The binder covers an exposed β-strand and the neighbouring loops on the catalytic domain of a D-isomer specific 2-hydroxyacid dehydrogenase from Pseudomonadota. This surface mixes aromatic and acidic side chains with accessible backbone.

Target: MYITVIDNARFPDTVEFPMLKAAKYGWQEYPQLTPEQIGENCWRTHIIITLGTELPAEVLAKLPMLKLVIEARAGLVDLETAVARGIAVSRMPEGLGCSHFCKEAVETIDDFMAGKVRHRLV

Starting binder, 66 residues: MTRAERFRRLARRLDRRDPSLDAVRRFAEQWRDGGVAVRFRAVGDVVTVSLLLDGQLIRFRFDRAQ

The predicted pose of the binder on its target:
Amino acid sequence: MYITVIDNARFPDTVEFPMLKAAKYGWQEYPQLTPEQIGENCWRTHIIITLGTELPAEVLAKLPMLKLVIEARAGLVDLETAVARGIAVSRMPEGLGCSHFCKEAVETIDDFMAGKVRHRLV
Amino acid sequence: MTRAERFRRLARRLDRRDPSLDAVRRFAEQWRDGGVAVRFRAVGDVVTVSLLLDGQLIRFRFDRAQ
């Protein structure tokens, strides 16, 4: 299972995501990926976390293995494309501090690996 | 030599060659493909790779990555 945070520069540098419960996974974080870099770095990615970067249809088309997107706010993910491709979208609750968001995102991924989709929008 | 000692040795060797971010990411992928939990993080100017080996979190900072 591969996880990518595409835009961690949107949070303070001192904020970290807790470790997942799974014993085996790949996790990568970048300050900010451009659309081309998303295609280049995330083609094996199963789960994207976006803190504010949009994922339009043309970007989602580059991501054949994508199964889940965790979005920090409304309007980031092209929901029509996500539905058509069977990509789950979880929108985190509003008003979370950055550390609380990271904890909630990790718990959402732990649930997803156990077959549950927390905060599911689609 | 333990897996942790091998990781640190190989990471240091890579860092001395002024690696690209992609080279560091591929290095992390090789360890994940070997069956462990691995994190590649680029945050500001800081690039790290972390492994979870036998319940121990091992972290290496790449000072020369670009």

All structures and effects on binding described here are computational predictions, not experimental measurements. The binder's first strand pairs with target Y25 to E29, and its second helix lies near target Y2. Each trial is compared with the parent, meaning the best design so far.

Trial 1 is R39T. Binder R39, on the first strand, hydrogen bonds to the backbone of target F17 and P18 and rests against M19 and W27. The variant ranks far worse. Threonine keeps only W27, and binder L57 also loses target M19. The side chain is probably too short to reach the loop.

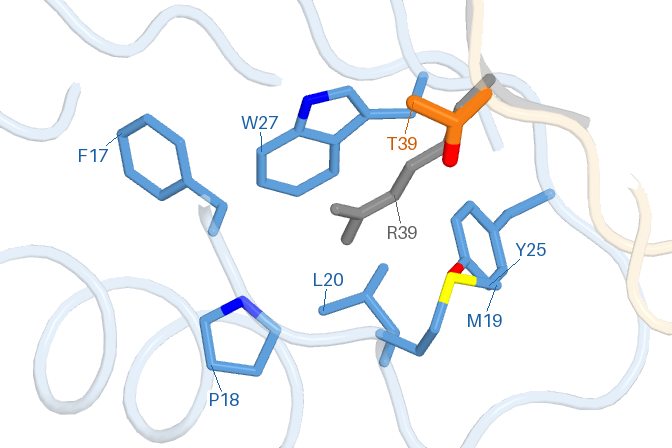
R39T near target F17, P18, M19 and W27, with the old side chain gray, the new one orange and target residues blue. These views use one predicted model apiece and draw its polar contacts as dashes; the description keeps to bonds found in a majority of the models.

Trial 2 combines V38M and F40L. These binder residues pair with the backbone of target Y25, W27 and E29, and F40 also lies against Q28 and Y30. Predicted binding is sharply reduced. The model cannot place the binder reliably, so neither substitution can be singled out.

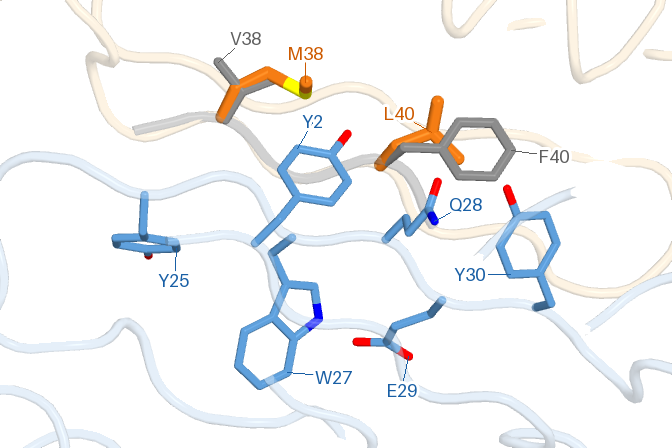
V38M and F40L beside target Y25, W27, Q28 and Y30.

Trial 3 makes V38I, R39T and R59K, changing a strand-pairing valine, the loop-binding arginine and the third-strand arginine that forms a salt bridge with target E16. It ranks far worse, with no dependable binding mode. R39T is damaging alone and may be enough to explain this.

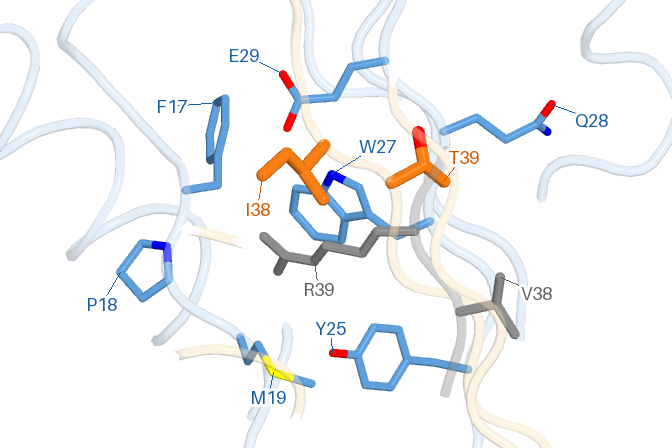
R39T and V38I with target F17, P18, Y25 and W27.

Trial 4 tests F40M alone, replacing the ring that contacts target Q28 and Y30. Predicted binding is essentially unchanged, and the parent stays. Methionine preserves those contacts and the strand pairing, while binder L21 now also reaches Y30. A flexible hydrophobic chain can apparently stand in for the ring.

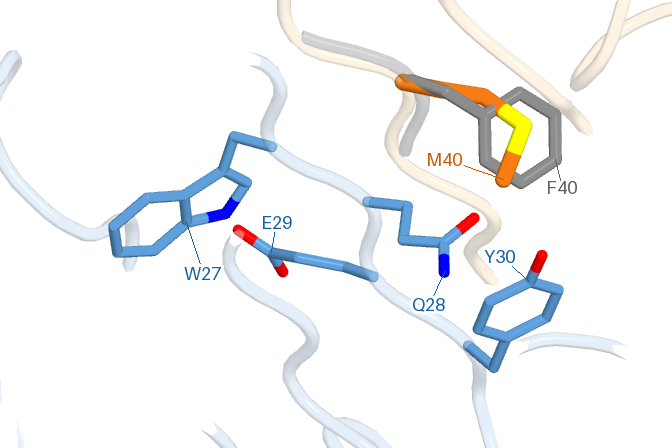
F40M against target Q28 and Y30.

In trial 5, R41K replaces the first-strand arginine that forms salt bridges with target E16 and E29. Predicted binding drops steeply. Lysine still touches target E29, but the salt bridges disappear. Charge alone seems insufficient here: arginine's longer reach and broad guanidinium group may be needed to span the glutamates.

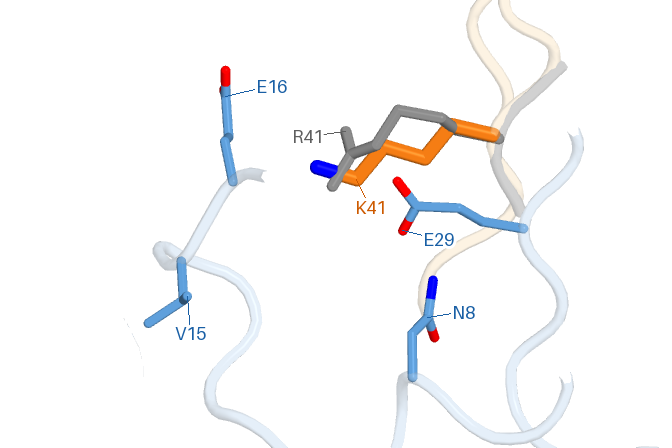
R41K with target E16 and E29.

Trial 6 brings together V38M, R39L and R41A, at residues that contact the target's strand, its F17 loop and its glutamates, respectively. The design ranks far below the parent and has no trustworthy placement. Removing the arginines' polar groups is a plausible cause, though the effects cannot be separated.

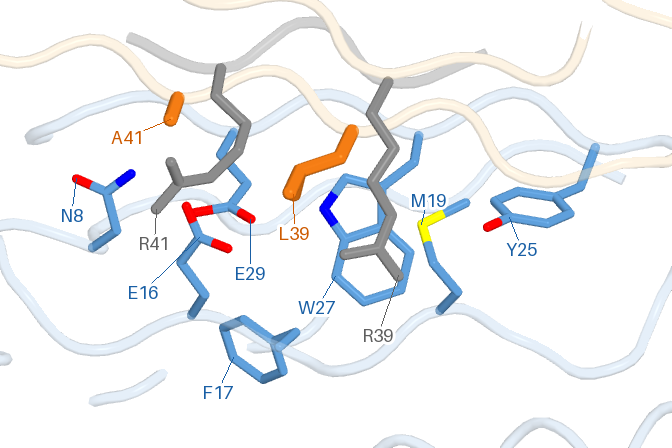
R39L and R41A, laid onto the parent's pose, near target E16, F17, W27 and E29.

Trial 7, F40W, enlarges the ring lying on target Q28 and Y30. This ranks worse. Tryptophan retains the pairing and adds contact with target E29, while binder R41 gains hydrogen bonds to the backbone of target D13 and V15. These contacts do not explain the decline, though the bulkier ring may fit less comfortably.

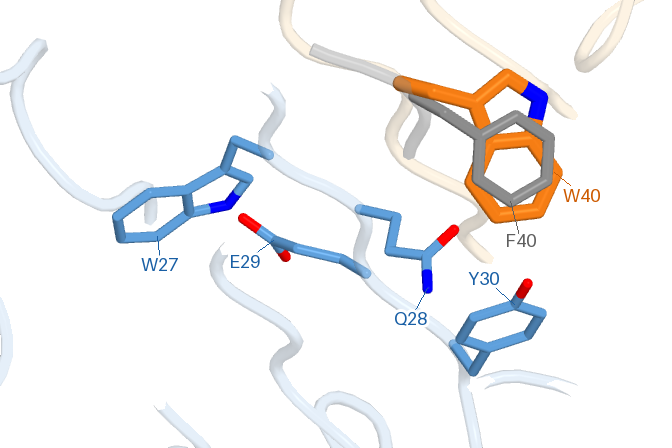
F40W alongside target Q28, E29 and Y30.

Trial 8 is V38F, at the valine whose backbone pairs with target Y25 and W27. Predicted binding is greatly reduced. The ring reaches target Y2 and G26 and the local pairing survives, but binder A37 loses its backbone bond to target A23. The added bulk may push that end of the strand out of position.

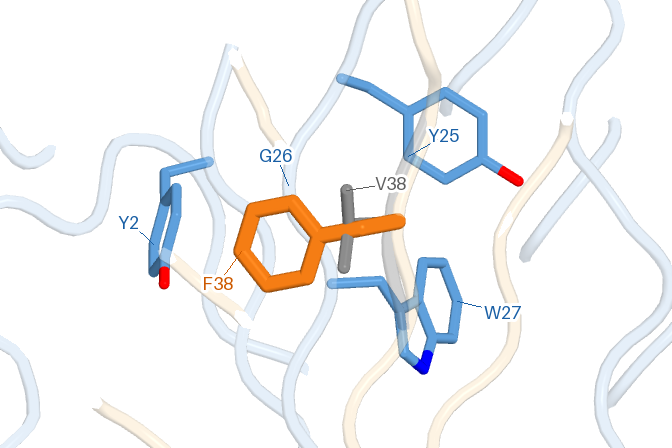
V38F among target Y2, Y25, G26 and W27.

Trial 9 adds G35R, at a binder loop glycine that grazes target K24, to V38I and R39T on the first strand. The result ranks far worse, and the model settles on no convincing complex. With R39T present, little can be learned about the other substitutions.

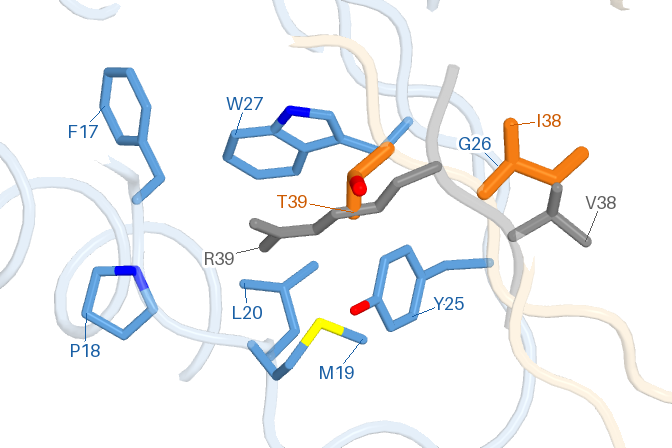
R39T and V38I, overlaid on the parent's pose, with target F17, P18, Y25 and W27.

Trial 10 consists of R25F, G35D and R39T. Binder R25, in the second helix, only brushes target Q28, Y30 and N41, while G35 sits by K24 and R39 holds the F17 loop. Predicted binding again falls heavily, leaving the placement uncertain. R39T remains the likeliest cause.

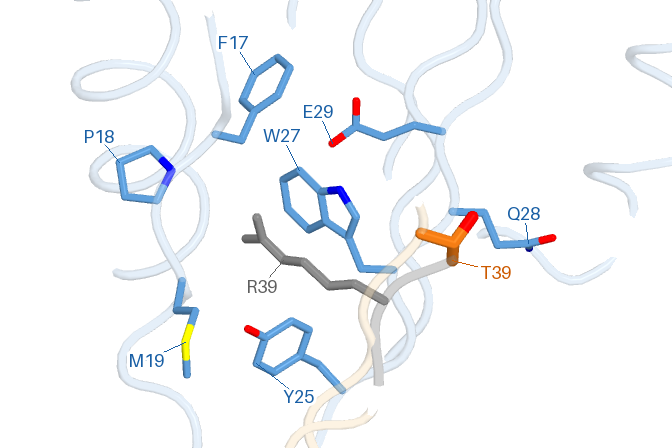
R39T near target F17, P18, M19 and W27.

Trial 11 is A37L. This alanine at the start of the binder's first strand bonds to the backbone of target A23 and sits against Y25. The variant ranks far worse. There is no reliable model to inspect, but leucine may be too large for such a close backbone approach.

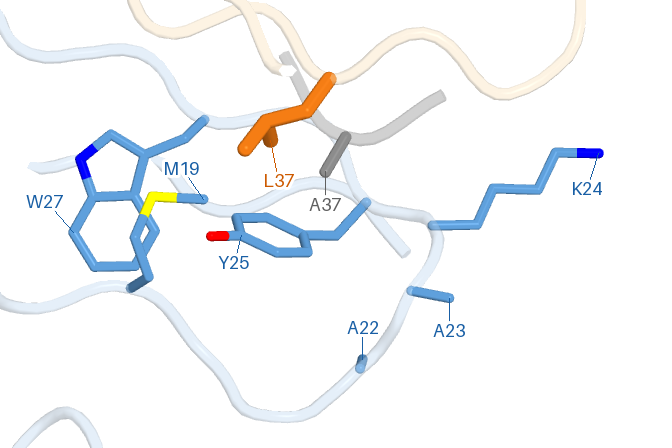
A37L beside target A23, K24 and Y25.

Trial 12 pairs R32V with V43R. Binder R32, in the second helix, touches target Y2 and Y25 and lies near the like-charged R44, while binder V43, on the first strand, touches target D13. Predicted binding is improved, and this becomes the parent. V32 keeps the tyrosine contacts and adds G26. Binder R43 hydrogen bonds to the backbone of target N8 and F11 and lies along N8, A9 and D13. Relief of charge repulsion, the new backbone bonds or both could be responsible.

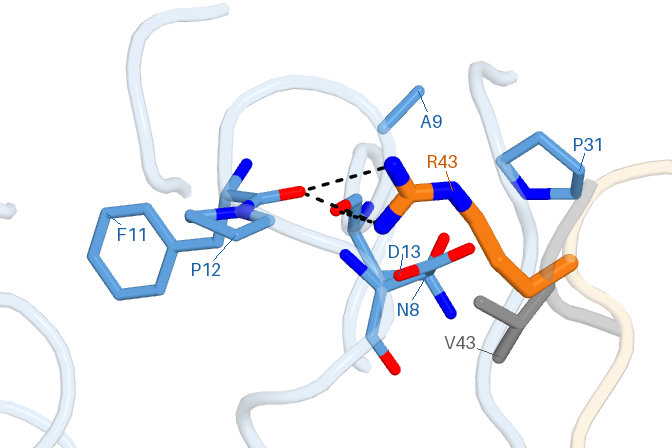
V43R with target N8, A9, F11 and D13.

Trial 13 is R39K. In this parent, binder R39 bonds to the backbone of target F17 and P18 and leans on F17 and W27. The variant ranks better and is carried forward. Lysine keeps the F17 bond and the W27 contact, and binder E29 now touches target Y2. Unlike threonine, lysine is long enough to donate a hydrogen bond to the loop, although the contacts do not clearly show why it beats arginine.

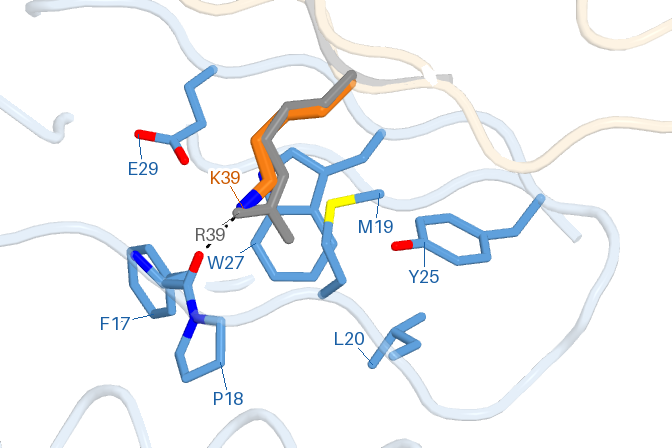
R39K beside target F17, P18 and W27.

Trial 14 combines D22N, at a binder helix residue that skims target N41, with F40M, at the ring on target Q28 and Y30. The ranking hardly moves, so neither is kept. M40 holds Y30 but loses Q28, binder L21 gains Y30, and binder R59 loses its salt bridge to target E16. Gains and losses may roughly cancel.

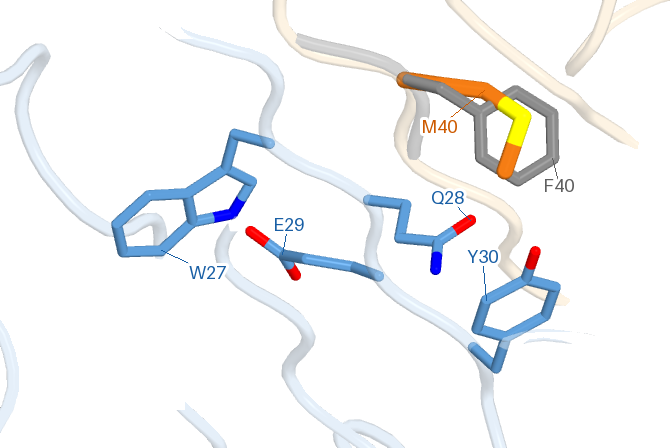
F40M with target W27, Q28, E29 and Y30.

Trial 15 makes V32A, L51A and L52R. Binder V32 touches target Y2, Y25 and G26. On the second strand, L51 has no consistent target contact and L52 only grazes M19. This ranks better and becomes the parent. A32 keeps just Y2, A51 still makes no steady contact, and R52 hydrogen bonds to the backbone of target L20 and A22. That new hold on the loop is an appealing explanation, but no variant isolates it.

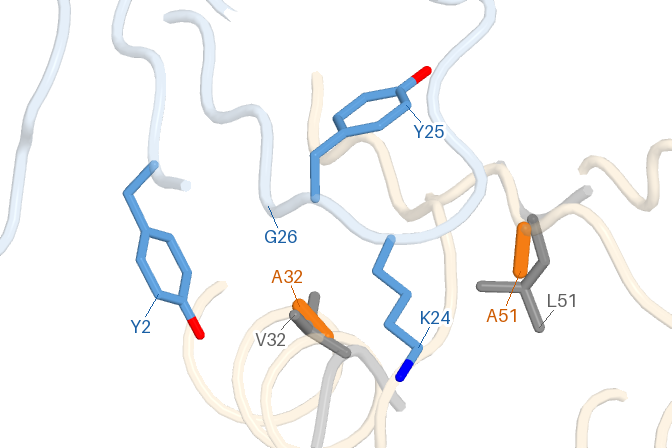
V32A and L51A, shown with target Y2, K24, Y25 and G26.

Trial 16 joins R25A and F40I. Binder R25 lightly contacts target Q28, Y30 and N41, and F40 covers Q28 and Y30. Predicted binding is reduced. A25 no longer reaches N41, and I40 loses Y30, though binder L21 picks it up. Branched isoleucine may cover this patch less well than phenylalanine or methionine, but R25A could also contribute.

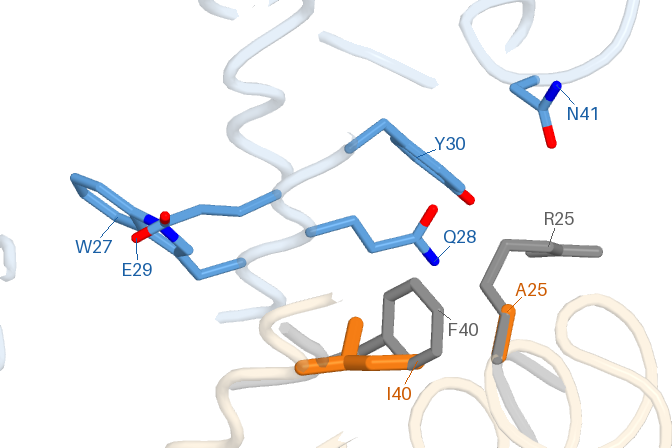
F40I and R25A near target Q28, Y30 and N41.

Trial 17 is A42L, at a binder residue whose backbone bonds to target N8 and E29. It ranks about level with the parent and is not adopted. Leucine retains those bonds and touches target P31, while binder R43 loses its packing against N8. There appears to be room for the larger side chain, but no net benefit.

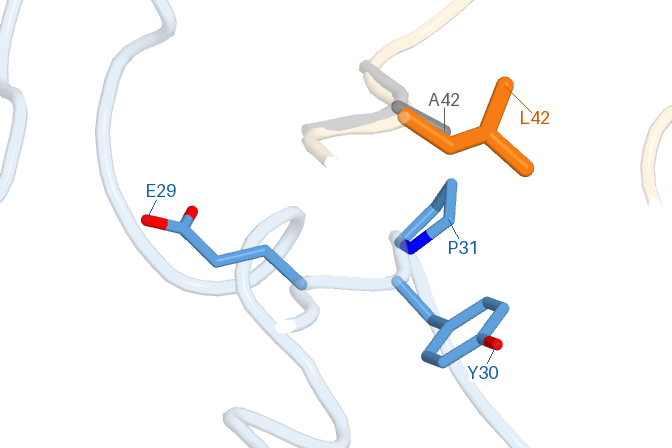
A42L next to target E29, Y30 and P31.

The best design comes from trial 15 and carries R32A, R39K, V43R, L51A and L52R relative to the start. It ranks far better than the starting binder, and its interface is predicted with confidence.

Final binder: MTRAERFRRLARRLDRRDPSLDAVRRFAEQWADGGVAVKFRARGDVVTVSARLDGQLIRFRFDRAQ

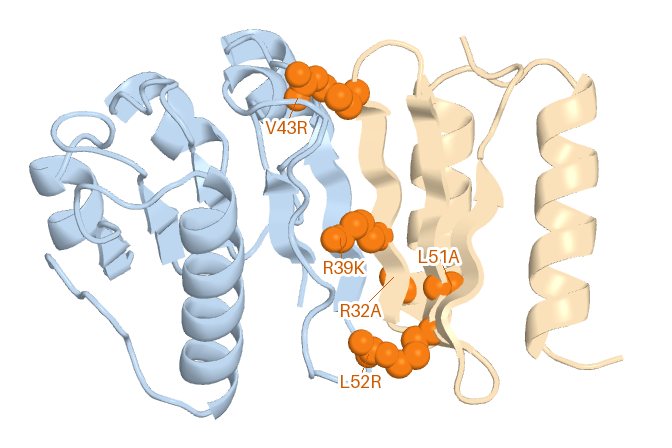
The final complex, with the target pale blue, the binder pale orange and side chains that differ from the start as orange spheres.

The predictions favor a binder strand, residues 36 to 42, that pairs closely with the target's exposed strand. Keep alanine at binder position 37 and valine at 38, avoiding the bulk of leucine and phenylalanine, respectively. Position 39 needs a long hydrogen-bond donor for the target's F17 backbone, with lysine preferred to arginine and threonine to be avoided. Position 40 suits phenylalanine or methionine over target Q28 and Y30, while tryptophan does worse. Position 41 needs arginine for target E16 and E29, and even lysine is a poor replacement. Position 42 accepts alanine or leucine.

Around that strand, the models favor arginines at binder positions 43 and 52 that reach the target's loop backbone, and a small neutral residue at 32, near where binder E29 and D33 form salt bridges with target R44. The evidence for positions 32, 43 and 52 is less direct, because each changed only alongside other substitutions.